How does a small protein hold on to a surface crowded with positive charge? On this target, an ANTAR domain-containing protein from Actinomycetes, long arginine and lysine side chains sit among nonpolar patches, and a binder has to accommodate both. The starting point here was a 76-residue minibinder with three helices. All structures and outcomes below came from prediction rather than measurement, so real binding may differ.

Target sequence: MAITAPAPLPEHEPTAAPGGASLEGVASGLADLDDVAWSSLDQLSRALRIDERDLEATLVGILAAAVELVDGVDAAGLNLLIRGKFLPQVVLGAAPPVLDALQQRTGTGPCIDASREQRTIEITDTTTDERWPEFVREARGLGVASMLCIPLWVDERKLGSLSLYAGRTGVFDDTSRNVTTLFATHAALALADAQRTDQLRRVVANRDVIGQAKGILMATRRITADEAFDVLRVTSQHLNRKLVDVAEVVAATGTLPGGEPSGDAGAVDHDGRG

Starting binder: MKKLKEIFEEFYENWKENGKDEEDFEDFAEDLLDIVAFYSEELLLKLVEIYNYYNTFGELDEEKILEEFKKEVEKY

Each candidate was made from the baseline, the best design so far, and compared with it. Swapped residues always belong to the binder.

## Leu44 to Phe

Leu44, in helix 3, rested against the target's Leu200 and Val203. Swapping it for Phe was predicted to impair binding. The ring reached the same partners, but a backbone hydrogen bond between binder Gly58 and target Gly84 disappeared. A rigid aromatic group may have nudged the binder out of place, and Leu44 stayed.

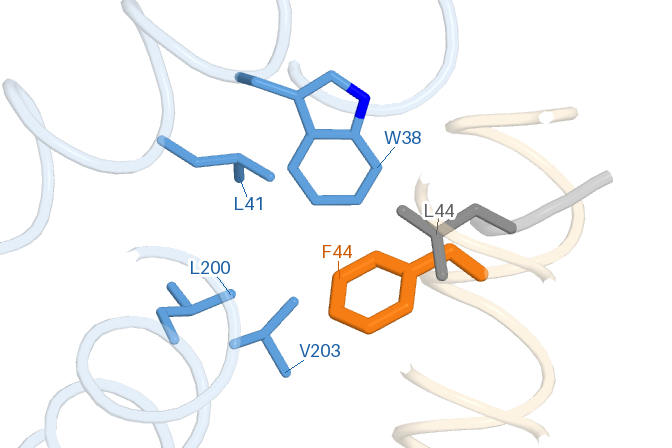
Leu44 to Phe, with the old side chain gray, the new one orange, and target Trp38, Leu41, Leu200 and Val203 blue. Only one of the repeated predictions is pictured each time, with dashes for its possible hydrogen bonds; a bond that most other predictions lack is treated as absent in the text.

## Leu33 to Glu

In helix 2, Leu33 only grazed target Arg202 and Val203. The Glu version was expected to be a weaker binder and was dropped. Glu33 formed a salt bridge with Arg202 and a hydrogen bond to target Gln199, but binder Glu10, Asn52 and Gly58 lost polar contacts. The new pairings apparently did not repay those losses.

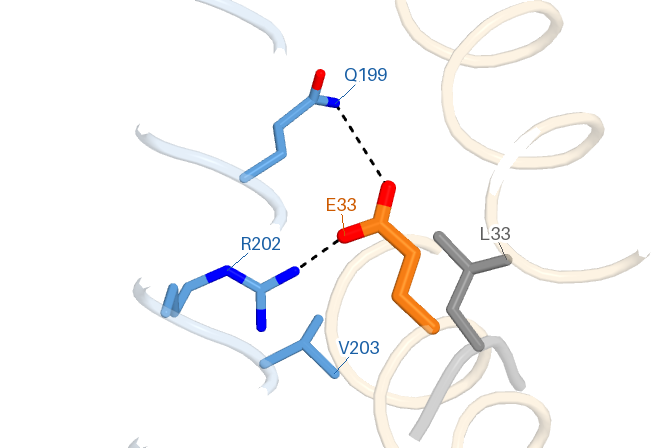
Leu33 to Glu beside target Gln199, Arg202 and Val203.

## Glu49 to Asp

Glu49, in helix 3, had no lasting contact with the target. Shortening it to Asp was predicted to improve binding, and the swap entered the baseline. Asp49 made a salt bridge with target Arg196. Since the charge was unchanged, the likely benefit was a better placed, less mobile carboxylate.

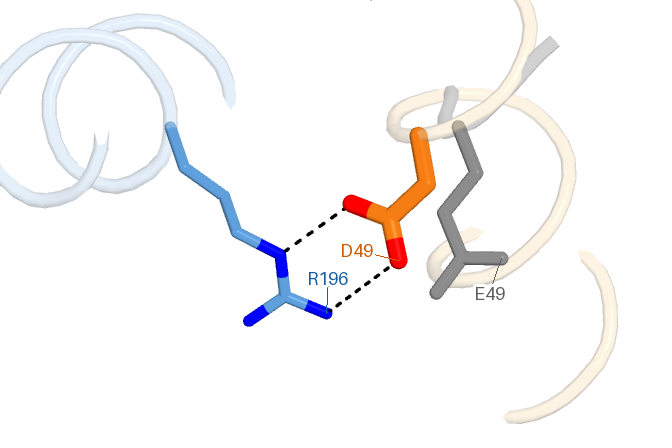
Glu49 to Asp with target Arg196.

## Ala37 to Pro

Ala37 sat late in helix 2, brushing target Val203 and Arg207. Proline here was predicted to be very harmful and was not kept. It pressed against Val203, while binder Asp27 and Asp31 lost their packing with target Lys242, and Ile35 with target Arg233. Proline lacks the backbone NH that a helix uses for hydrogen bonding, so it probably distorted this contact-rich segment.

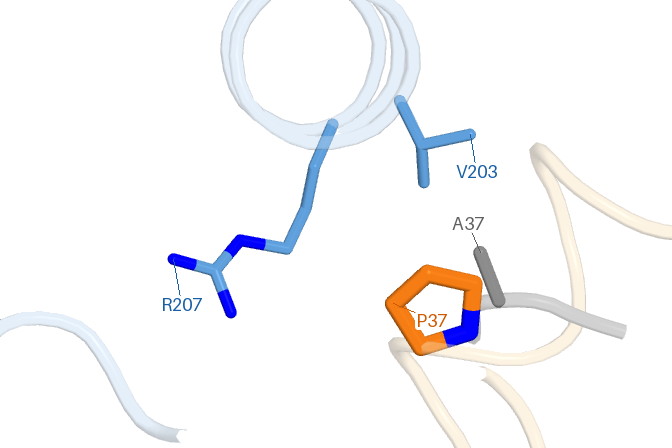
Ala37 to Pro near target Val203 and Arg207.

## Asn52 to Val and Phe57 to Gly

Asn52, in helix 3, lightly touched target Arg157, Gln195, Arg196 and Gln199, while Phe57, in the following loop, lay against target Ile82 and Lys158. With Val and Gly in their places, the candidate was expected to be a stronger binder and became the baseline.

Val52 settled against Gln195 and Gln199, and Gly57 made backbone-to-backbone hydrogen bonds with target Leu81, Arg83, Gly84 and Lys158. Glycine's small size and flexibility may have let the main chains meet, although neither swap was tested alone.

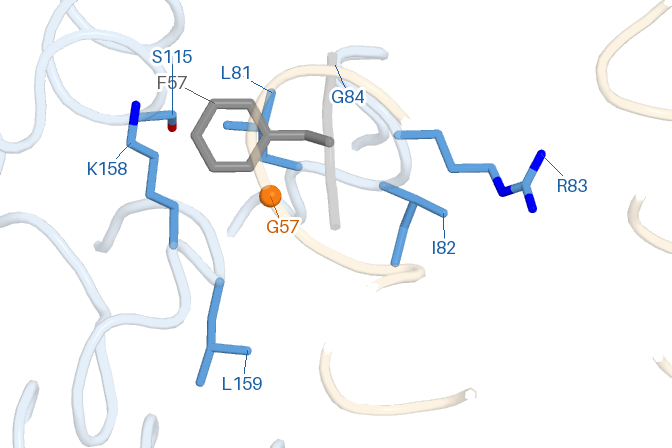
Phe57 to Gly among target Leu81, Ile82, Arg83, Gly84 and Lys158.

## Tyr51 to Ile

Tyr51, in helix 3, now leaned on target Gln199. Replacing it with Ile was predicted to impair binding, so the tyrosine remained. Ile51 hardly reached Gln199, binder Val52 lost that contact too, and the binder's loop loosened around target Arg83. The longer aromatic side chain seemed to support its neighbors' fit.

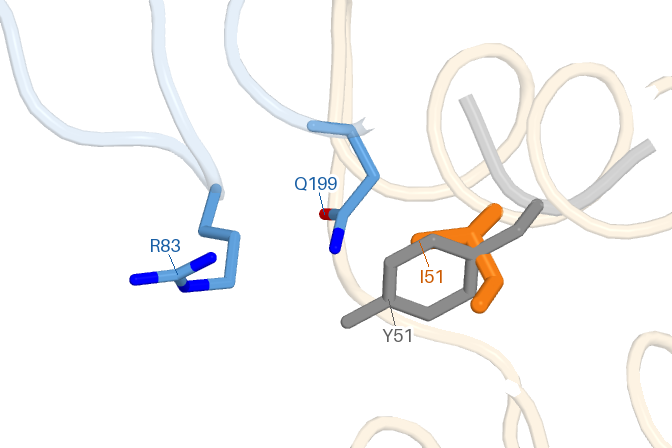
Tyr51 to Ile with target Arg83 and Gln199.

## Phe11 to Glu, Ala37 to Ser, Leu45 to Glu and Gly58 to Asp

These swaps spanned all three helices and the loop. Phe11 had packed against target Arg233 and Leu45 against target Leu200, while the backbones of Ala37 and Gly58 hydrogen-bonded to target Arg207 and Gly84, respectively. The set was predicted to be helpful, and all four were carried forward.

Each new acid found a salt bridge on the target: Glu11 with Arg233, Glu45 with Arg196, and Asp58 with Lys158. Glu11 also hydrogen-bonded to target Gln237, and Ser37 kept the backbone bond. Charge pairing is a plausible explanation, but no single swap can take the credit.

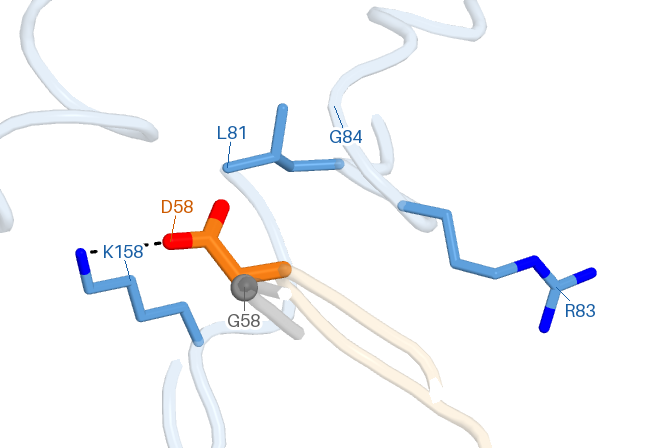
Gly58 to Asp beside target Leu81, Arg83, Gly84 and Lys158.

## Ile7 to Glu and Asp31 to Tyr

Ile7, in helix 1, lay along target Arg233. Asp31, in helix 2, nestled against target Lys242 and Leu243 and hydrogen-bonded to the latter's backbone. Changing them to Glu and Tyr was expected to give a weaker binder, and neither was kept.

Glu7 paired with Arg233 but approached the target's negative Asp230, and binder Glu10 lost its own bridge to Arg233. Tyr31 touched Leu243 without the backbone bond. Either repulsion or the missing bonds could have been responsible.

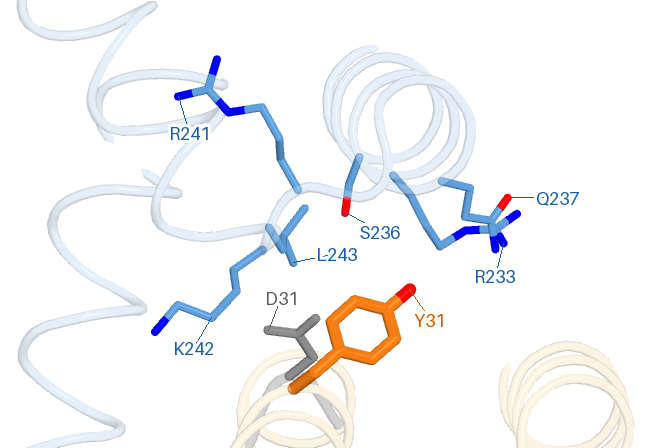
Asp31 to Tyr among target Arg233, Ser236, Gln237, Arg241, Lys242 and Leu243.

## Ser37 to Asn and Val52 to Ala

Ser37 bonded through its backbone to target Arg207, and Val52 contacted target Gln195 and Gln199. Together, Asn37 and Ala52 were predicted to impair binding severely, and the baseline stood. The binder could not be placed reliably on the target, leaving no contacts to explain the result or separate the swaps.

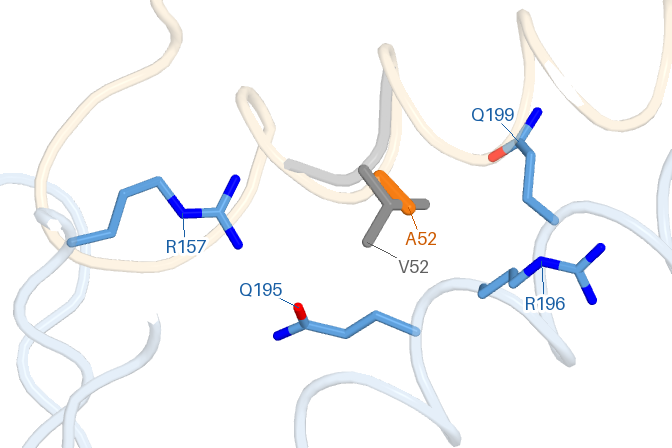
Val52 to Ala with target Arg157, Gln195, Arg196 and Gln199.

## Asn14 to Lys

Asn14, in helix 1, touched target Gln237. Lysine was predicted to be harmless but no real help, and was not adopted. It kept the contact and added a hydrogen bond to Gln237's backbone, while binder Asp34 slipped off target Ile210. The changes may have offset each other.

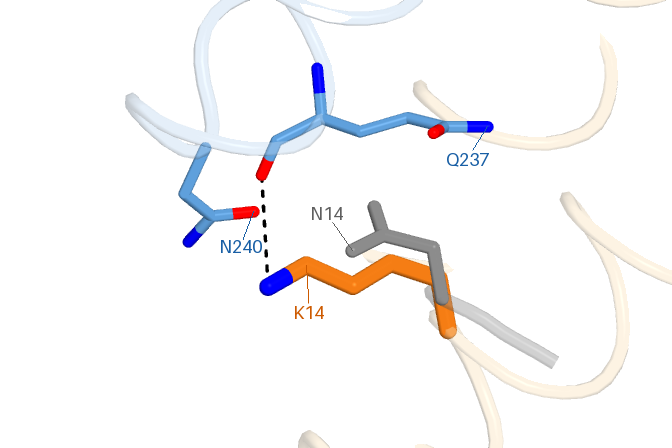
Asn14 to Lys near target Gln237 and Asn240.

## Glu11 to Lys and Leu44 to Lys

Glu11 engaged target Arg233 and Gln237, and Leu44 covered target Leu200 and Val203. Lysines at both positions left predicted binding about the same, so the baseline held. Lys11 only skimmed target Ser236, while Lys44 still lay against Val203, perhaps using its flexible carbon chain as leucine's stand-in. The Glu11 salt bridge therefore looked dispensable, at least in this combination.

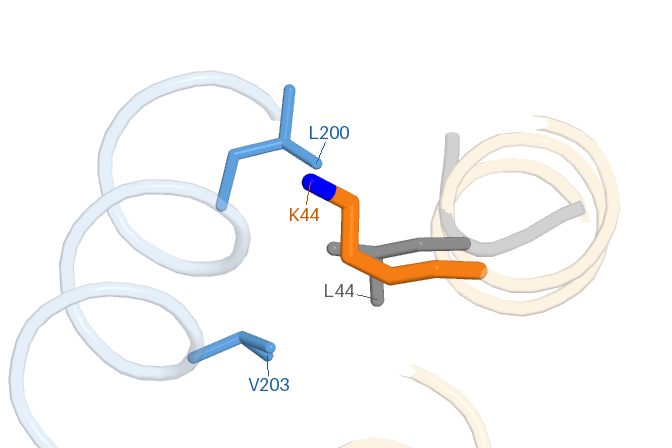
Leu44 to Lys beside target Leu200 and Val203.

## Thr56 to Ser

In the loop, Thr56 hydrogen-bonded to target Arg157 and touched target Gln195. The Ser candidate was expected to bind about equally well and was set aside. It lost the Gln195 contact but preserved the hydrogen bond, suggesting that threonine's methyl group mattered little.

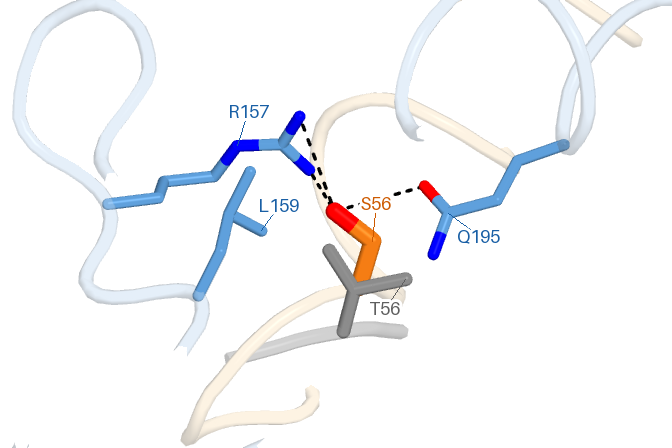
Thr56 to Ser with target Arg157, Leu159 and Gln195.

## Lys2 to Arg and Glu22 to Arg

Lys2, near the N-terminus, was just within reach of target Asp230, and Glu22, in helix 2, formed a salt bridge with target Arg83. Arginine at both sites was predicted to be neutral, and neither swap was retained. Arg2 bridged to Asp230, though close to the target's positive Arg233, and Arg22 had no steady partner. A gain in one place may have balanced a loss in the other.

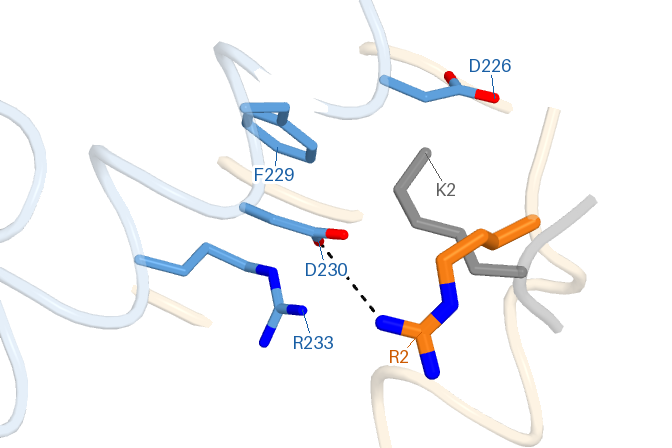
Lys2 to Arg near target Asp226, Phe229, Asp230 and Arg233.

## Asn18 to Gly, Glu26 to Ile, Glu45 to Ile and Tyr53 to Lys

Asn18, in helix 1, had no regular target partner. Glu26, in helix 2, paired with target Arg83, while in helix 3 Glu45 paired with target Arg196 and Tyr53 rested on target Arg157. The four swaps made little difference to predicted binding, leaving the baseline in place.

Gly18 remained out of contact, both isoleucines traded salt bridges for glancing touches, and Lys53 made a backbone hydrogen bond to Arg157. A flat result from a group can hide opposing effects.

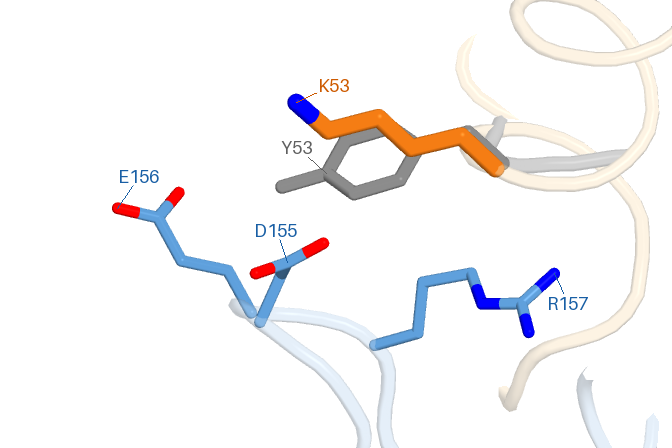
Tyr53 to Lys beside target Asp155, Glu156 and Arg157.

## Glu26 to Ile and Tyr53 to Lys

This candidate repeated just two of those swaps, replacing the Glu26 that bridged to target Arg83 and the Tyr53 that lay on target Arg157. The pair was predicted to improve binding and was kept.

Ile26 packed against Arg83 and Lys53 against Arg157, a reminder that arginine offers a packing surface as well as a charge. Binder Gly57 regained backbone bonds to target Leu81 and Lys158. The comparison suggests that Asn18 to Gly, Glu45 to Ile or both had masked the benefit, possibly through the lost bridge to target Arg196.

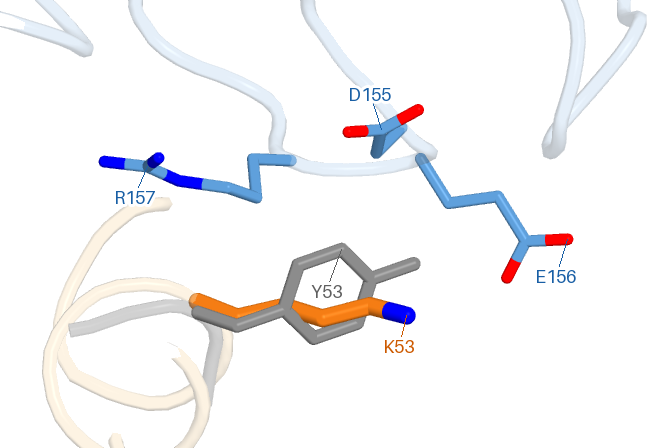
Tyr53 to Lys, here made alongside Glu26 to Ile, with target Asp155, Glu156 and Arg157.

## What the predictions favor

That last candidate was the best overall. It was expected to be a much stronger binder than the starting design, with a confidently predicted interface.

Final binder: MKKLKEIFEEEYENWKENGKDEEDFIDFAEDLLDIVSFYSEELLEKLVDIYVKYNTGDELDEEKILEEFKKEVEKY

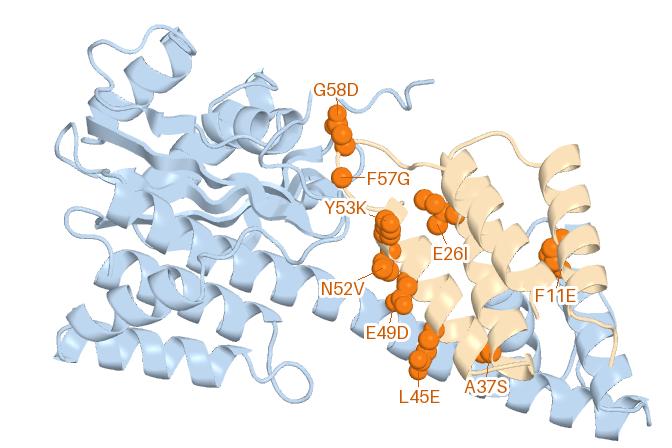
The final complex, with the target pale blue, the binder pale orange, and side chains that differ from the start as orange spheres.

The predictions favored an undistorted helix 2, with nonpolar Ile35 and Phe38 covering the target's Ile210, Phe229 and Leu243, and Asp31 bonding to Leu243's backbone. Along helix 3, Leu44, Val48, Tyr51 and Val52 supplied packing against target Gln199, Leu200 and Val203. Acids ringed these patches, with Glu10 and Glu11 facing target Arg233, Glu30 facing Lys242, and Glu45 and Asp49 facing Arg196. Only Asp49 had its predicted benefit isolated. In combination with other swaps, the predictions also favored glycine at 57 for backbone pairing, Asp at 58, and Ile26 and Lys53 lying along target arginines.

They argued against proline at binder position 37, where small Ala or Ser fitted, and against Phe at 44, Glu at 33 and Ile at 51. Glu7 with Tyr31, and especially Asn37 with Ala52, were disfavored as pairs. Even on so positive a surface, a new salt bridge did not guarantee better predicted binding, and each acid had to suit the contacts around it.